The target is an EF-hand domain-containing protein from Rhizobiaceae.

Target sequence: MSSLAILMAVAPSVASAQQPLLSDPEIYEKDHYRKECPGVLFGDGFIKRFDVNNDGLIDAVVNHGEMTCKGQKGIGCTEEGCPNNFYLQVKEGGYFMIATAQIYGYDFVKRFGNMVFVFKMHPKYCNRTEKPDCEMTVRIRGAQMVTISKK

Starting minibinder sequence: QRVRMYFKVEGGKAKQSILHFGQPPLLTLVKSSARKVGDKYEVDLELRDASGKIHRVRLLAPTKYFAVDVDLN

The two are predicted to dock like this:
């Protein structure tokens, strides 16, 4: 048993577990926040479902600003906006998060023949100290987001 | 605290899929390797936390898109 398994002892591993992709981001996030805030309410805008990458599979966007916890609108919201989680459904099954954004809001619009997200973000992300808010244009290519521009 | 991370196997590596806009990540991917073994992928990850500490994770992923829950307690 004089193992060399002790040779460069792998740094202590954290408790970790491989997980299947989410079957439904709405169920997952609602279950999570029901535990974090008993009695939490979810607004109509908590989840939006649409095809964001034109692959015929419906994707999901979860908006944490659409939760009400003990009378307070939003969870994780700051002066920089609220968290929004962007999930793609993949052909292999399940939902795969590709972005989390602290934003005031977003639009999904056509520009130059492509569907893009336009994030409304704090001015500092455009290297400004004051208004106007930063407009960040983001496209999905395959299974990842790519920033196109900011202004 | 539990952190869920998402990865894609590509080009002999596992790549972190999540882009963060206006939120710093709690864990960042420093290094990875991935190789196909049968229908699955052997994956090694090196993750850095906010304090700079390195955490190493080894797993067998059933597909090239997978998630990992990491407990930072």
């Amino acid at each position: 048993m004089s193992s060399l398994a002790i040779l460069m002892a792998v740094a202590p591993s954290v408790a970790s577990a491989q997980q299947p992709l989410l079957s439904d981001p709405e169920i997952y996030e609602k279950d999570h926040y029901r535990k974090e805030c008993p009695g939490v309410l979810f607004g109509d805008g908590f989840i939006k479902r649409f095809d964001v990458n034109n692959d015929g599979l419906i994707d999901a966007v979860v908006n944490h600003g659409e939760m009400t916890c003990k009378g307070q609108k939003g969870i994780g919201c700051t002066e920089e906006g609220c968290p929004n989680n962007f999930y793609l459904q993949v052909k292999e099954g399940g939902y795969f998060m590709i972005a989390t954004a602290q934003i005031y809001g977003y639009d999904f619009v056509k520009r130059f023949g492509n569907m893009v997200f336009v994030f409304k973000m704090h001015p500092k992300y455009c290297n400004r100290t004051e208004k106007p808010d930063c407009e960040m244009t983001v496209r999905i290519r395959g299974a990842q987001m790519v920033t196109i521009s900011k202004k | 605290q539990r952190v869920r991370m998402y990865f894609k196997v590509e080009g002999g590596k596992a790549k972190q899929s999540i882009l963060h806009f206006g939120q710093p990540p709690l864990l960042t991917l420093v290094k990875s390797s991935a190789r196909k073994v049968g229908d699955k992928y052997e994956v090694d990850l090196e993750l850095r936390d906010a304090s700079g500490k390195i955490h190493r994770v080894r797993l067998l992923a059933p597909t090239k898109y997978f998630a990992v829950d990491v407990d930072l307690n």

All structures and binding outcomes described here come from computation, and none from experiment.

What does D71T do in the binder's C-terminal strand? Predicted affinity stays about the same, and the starting design is kept. D71 rests against target A15 and shares a backbone hydrogen bond with it. Threonine keeps the bond but loses the packing, while binder Q23 loses its hydrogen bond to target T100. A link between backbones needs no particular side chain, which may explain the tolerance.

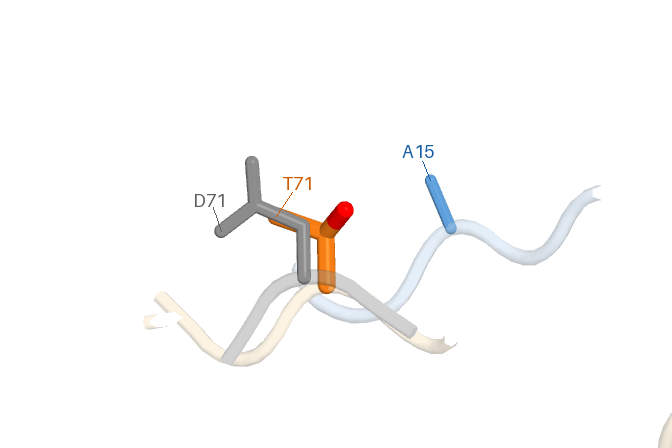
D71T beside target A15, with the old side chain in gray, the new one in orange and the target in blue. The close-ups each come from a single predicted structure, whose polar contacts are dashed; some don't hold up in repeat predictions, and the text doesn't count them.

How does R2Y, in the binder's first strand, compare with the start? The modelled interface improves, and this becomes the best design so far. R2 has no lasting contact with the target, and the tyrosine only grazes target A15. Elsewhere, binder Q23 loses its hydrogen bond to target T100, and binder P62 stops touching target Q18. These contacts do not explain the gain.

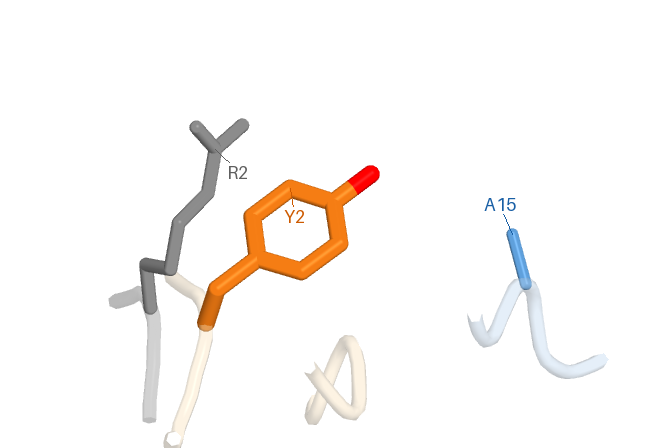
R2Y shown with target A15.

With R2Y in place, what follows from the loop mutation S17L? Predicted affinity falls sharply, so serine stays. S17 lies against target F96 and hydrogen-bonds to the backbone of target M97. Leucine still meets F96 but has no hydroxyl for that bond, and binder T63 also loses contact with target E92. Although its target partners are hydrophobic, this position seems to suit a small polar group that can reach their backbone.

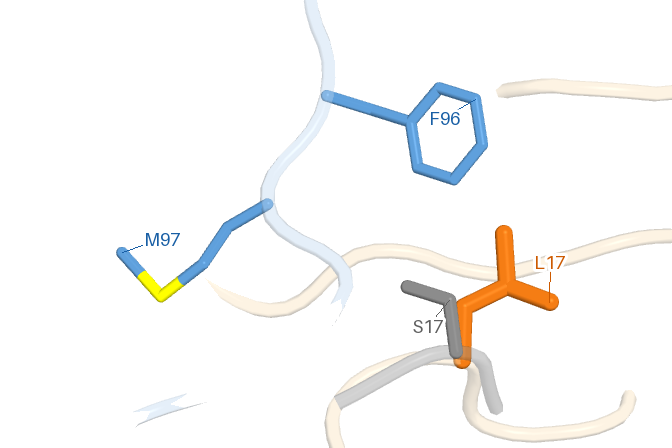
S17L with target F96 and M97.

What happens with I18W, one residue along the same loop? The modelled interface deteriorates greatly, and the mutation is dropped. Isoleucine fits against target M97 and A99, whereas tryptophan retains only A99. Binder S17 also loses its bond to the target M97 backbone, and binder F21 loses touch with target M145. The broad indole ring probably fits poorly enough to disturb its neighbours.

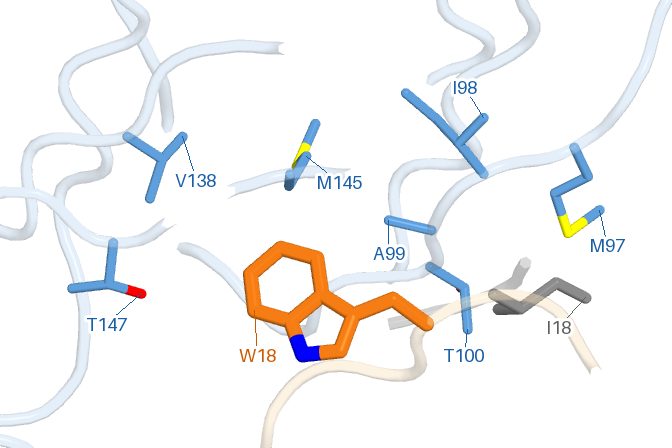
I18W among target residues including M97, A99, T100 and M145.

How does the design fare with A67I in the C-terminal strand? This mutation is predicted to diminish binding severely and is not kept. Isoleucine preserves alanine's backbone hydrogen bond with target Q19 and adds packing against target Q19, L21 and L22. Binder I18 and Y65 gain contacts too. However, binder R4 parts from target Q19, binder Y6 from target L21, and binder T63 from target E92. The branched side chain may win its contacts by displacing more useful ones.

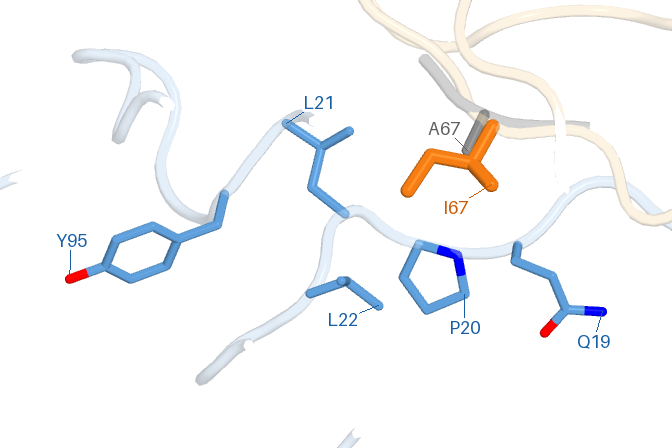
A67I with target Q19, P20, L21, L22 and Y95.

What is the effect of T63R, in a binder loop? The modelled interface is essentially unchanged, and threonine remains. T63 sits against target E92. Arginine keeps that contact and adds hydrogen bonds to the backbone of target E92 and G93, while binder P62 regains target Q18. The cost of holding a long, flexible side chain still may offset the new bonds.

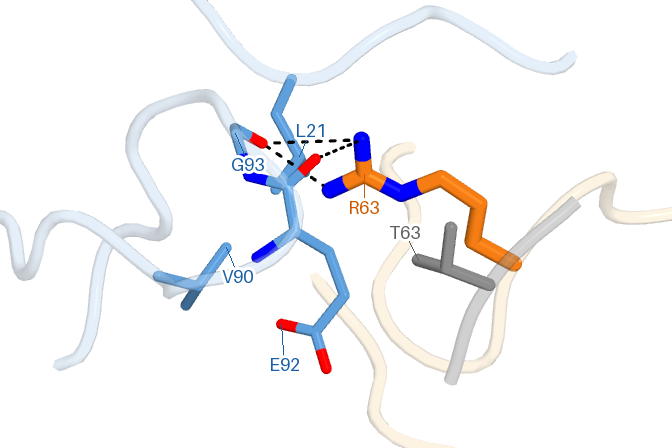
T63R near target L21, V90, E92 and G93.

Does R58T, in the binder's sixth strand, change anything? Predicted affinity holds about level, so the best design so far still carries only R2Y. Neither arginine nor threonine engages the target consistently here. That is probably why shortening the side chain and removing its charge matter so little.

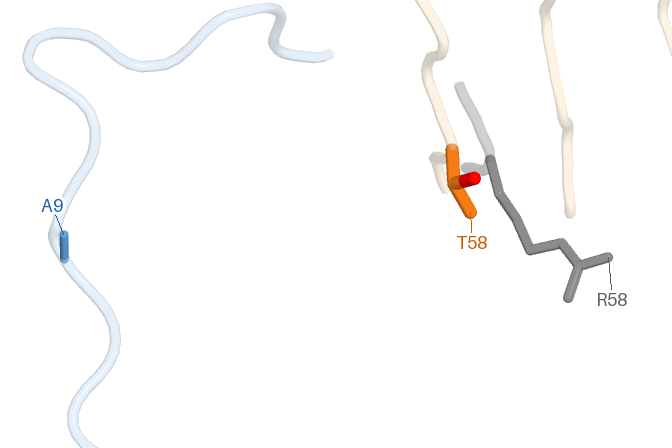
R58T shown with target A9.

What comes of K8R, which exchanges one positive side chain for another in the first strand? Predicted affinity rises, and K8R is carried forward with R2Y. Lysine only brushes target F96 and A143, while arginine lies against target Q144 and hydrogen-bonds to it. Its flat guanidinium group reaches farther and offers more hydrogen-bond donors, which plausibly suits a partner such as glutamine.

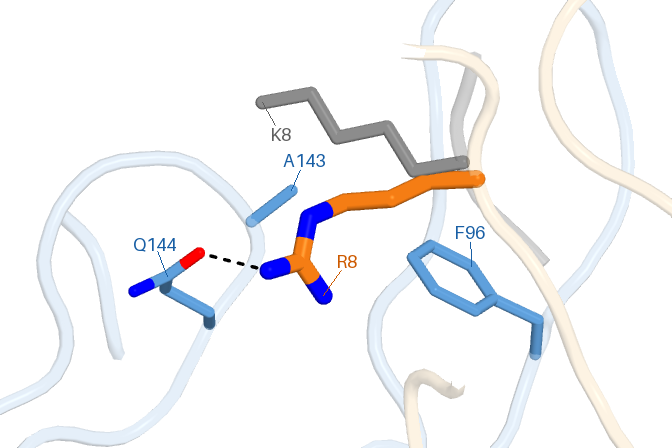
K8R with target F96, A143 and Q144.

Starting from R2Y+K8R, what does V70I do in the C-terminal strand? It leaves predicted binding much as it was and is not adopted. Valine makes only glancing contact with target A15 and S16, and isoleucine has no persistent partner. The extra methylene group apparently finds no hydrophobic pocket to fill.

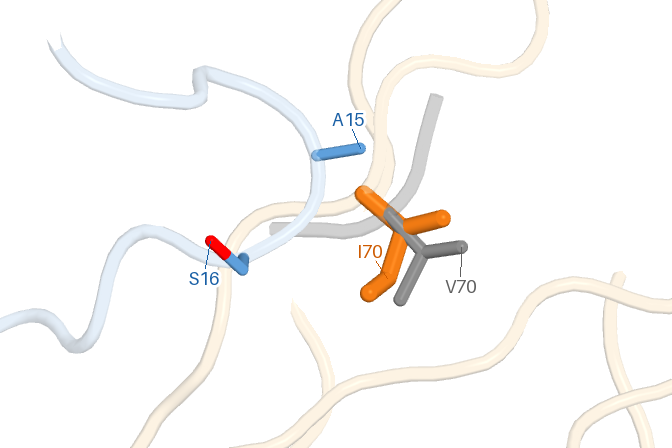
V70I beside target A15 and S16.

How does the design respond to L19S in the binder's third strand? Predicted affinity hardly moves, and leucine is retained. L19 forms backbone hydrogen bonds with target I98 and T100 and touches target M145. Serine preserves all of this and adds a hydrogen bond to the M145 backbone. Binder G22 gains a backbone bond to target Y125, while binder Y65 loses target A143. Strand pairing seems to matter more here than a hydrophobic side chain.

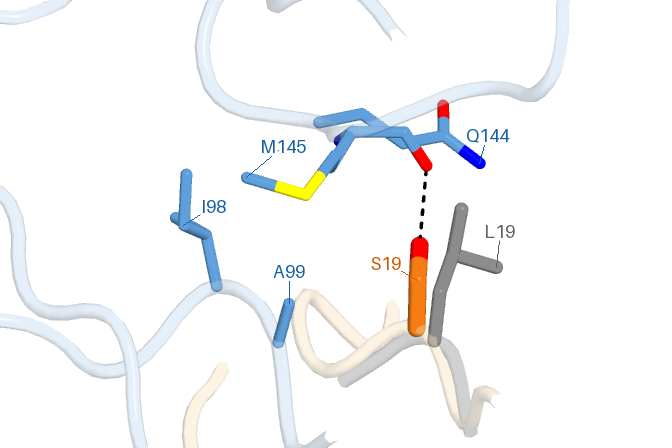
L19S with target I98, A99, Q144 and M145.

What about M5E, which puts a negative charge in the first strand? It is predicted to boost binding, making R2Y+M5E+K8R the best design so far. Neither methionine nor glutamate keeps up any contact with the target, so the contacts offer no explanation. An indirect effect on the binder's own sheet is possible but unproven.

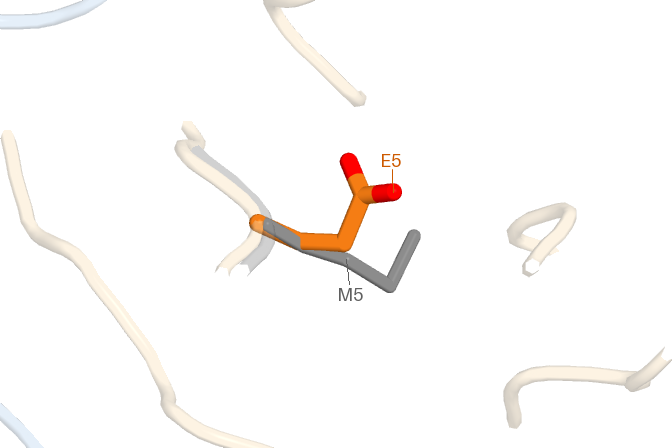
M5E, with no target residue close enough to be drawn.

On this background, what does L19Y do in the third strand? The modelled interface deteriorates, so leucine stays. Tyrosine keeps the backbone bonds to target I98 and T100 and extends its packing from target M145 to I98, A99 and Q144. Binder D71 regains target A15, but binder R8 loses both its bond and its packing with target Q144, and binder I18 loses target T100. Since serine is tolerated here, the likely trouble is bulk, with the ring crowding R8 away from its partner.

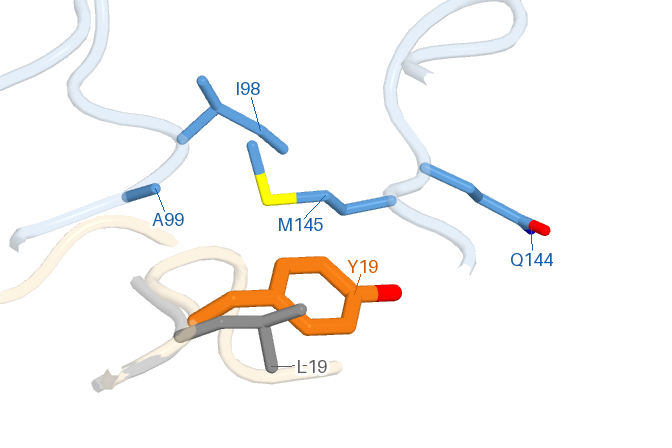
L19Y alongside target I98, A99, Q144 and M145.

Where does R4Q, in the first strand, leave the design? Predicted affinity falls steeply, and the mutation is discarded. Arginine lies against target Q19 and Y28, whereas the shorter, neutral glutamine only skims target L22 and Y28. Binder A67 also loses its packing against target Q19. Arginine's reach, and perhaps the attraction between its positive charge and the aromatic ring of Y28, appear important.

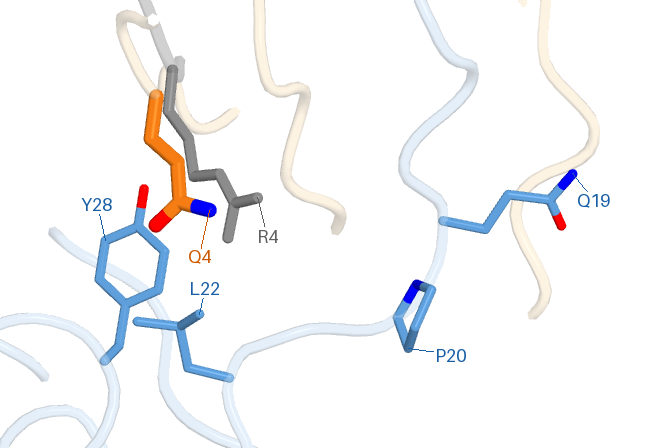
R4Q with target Q19, P20, L22 and Y28.

What happens when A67F places an aromatic ring in the C-terminal strand? The mutation is predicted to diminish binding, and alanine is kept. In the best design so far, A67 both touches target Q19 and shares a backbone hydrogen bond with it. Phenylalanine trades these for contact with target L22. Binder Y6 shifts from target L21 to L22, binder R4 leaves target Q19, and binder R8 loses its bond to target Q144. Together with A67I, this suggests there is little room for a larger side chain.

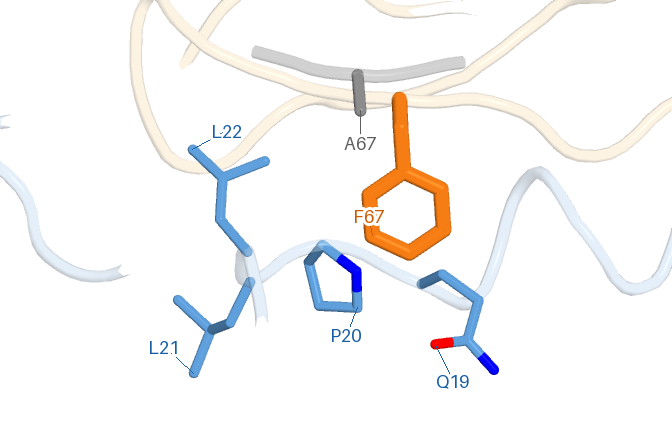
A67F near target Q19, P20, L21 and L22.

How does G22L, in the loop after the third strand, affect the design? The modelled interface deteriorates badly, so glycine remains. The backbone of binder G22 hydrogen-bonds to target Y125. Leucine loses that bond and instead leans on target Q102 and Y125. Glycine can adopt backbone angles that are unfavorable for other residues, and the bond may depend on that freedom.

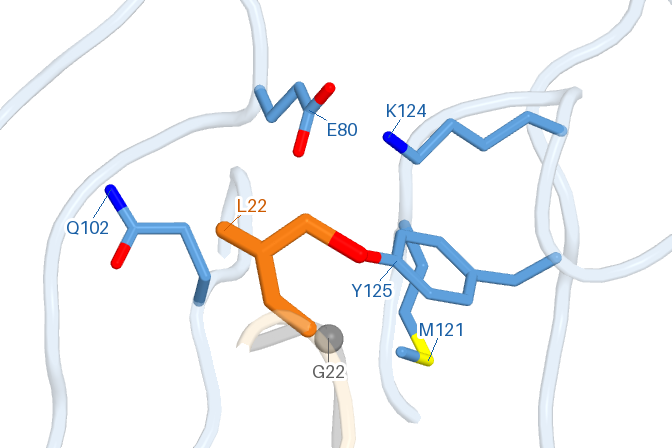
G22L among target E80, Q102, M121, K124 and Y125.

And what does G22F do at the same loop position? Predicted affinity falls, though less than with leucine, and this mutation is also set aside. The ring settles against target M121, Y125 and M136, but the backbone bond to Y125 disappears and binder F21 loses contact with target M121. Both replacements give up the same bond, and the aromatic packing may repay part of the cost.

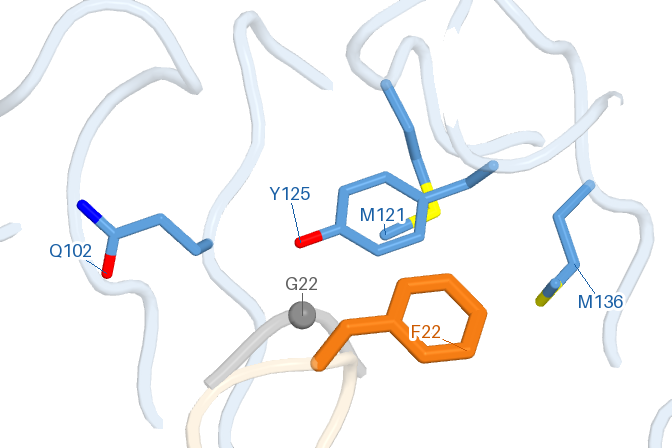
G22F with target Q102, M121, Y125 and M136.

What results from R56L in the sixth strand? There is little change in the modelled interface, and arginine stays. R56 has no regular target partner in the best design so far, while leucine reaches target P12. Binder Q23 gains a hydrogen bond to target Q102, and binder I18 loses contact with target T100. These changes may cancel out or simply be too minor to matter.

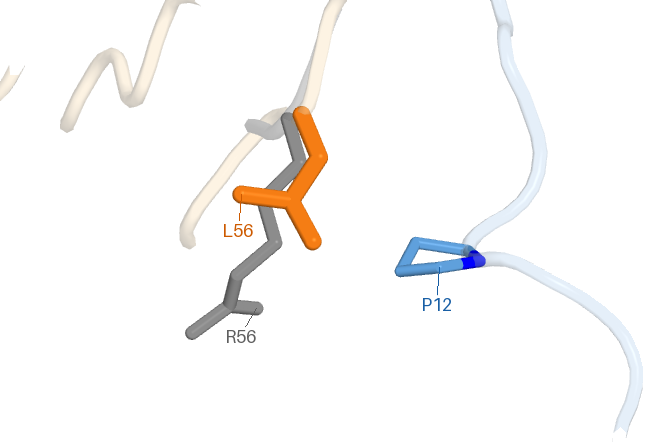
R56L beside target P12.

How does L59E, farther along the sixth strand, turn out? Predicted affinity is about the same, so the mutation is not carried forward. Leucine rests against target Q18, and glutamate maintains that contact while adding a hydrogen bond to the Q18 backbone. The cost of drawing a charged group partly out of water may balance the added bond.

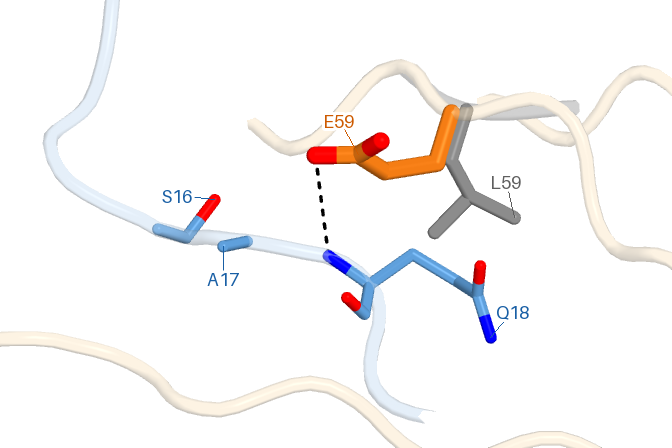
L59E with target S16, A17 and Q18.

The best design overall is R2Y+M5E+K8R, whose predicted affinity is far higher than that of the start and whose interface is modelled with confidence.

Final sequence: QYVREYFRVEGGKAKQSILHFGQPPLLTLVKSSARKVGDKYEVDLELRDASGKIHRVRLLAPTKYFAVDVDLN

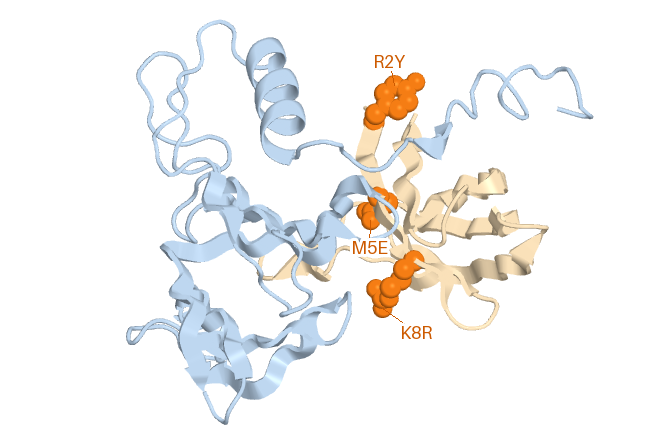
The whole final complex, with the target in pale blue, the binder in pale orange and the side chains that differ from the start as orange spheres.

The predictions favor a binder that pairs its backbone with two stretches of this target. Binder L19 and F21 bond to target I98, T100 and Q102, while binder A67 and D69 bond to target Q19 and A17. Aromatic side chains accompany this pairing. Binder F21 sits in a hydrophobic patch that includes target F119, M121, M136 and V138, and binder Y6 and Y65 both meet target F96. These aromatics are never mutated, so their importance is inferred from contacts alone.

Among the binder positions tested, the models prefer arginine at 4 for target Y28 and Q19, arginine at 8 for target Q144, a small hydroxyl-bearing serine at 17 for the target M97 backbone, and isoleucine over tryptophan at 18. Position 19 accepts leucine or serine, while 22 favors glycine and 67 alanine. Tyrosine at 2 and glutamate at 5 raise predicted affinity for reasons the contacts leave open.

The predictions argue against shortening binder R4 or adding bulk at binder positions 17, 18, 19, 22 and 67. Larger side chains there often make new contacts, but they cost existing hydrogen bonds or their neighbours' packing, and the modelled interface deteriorates.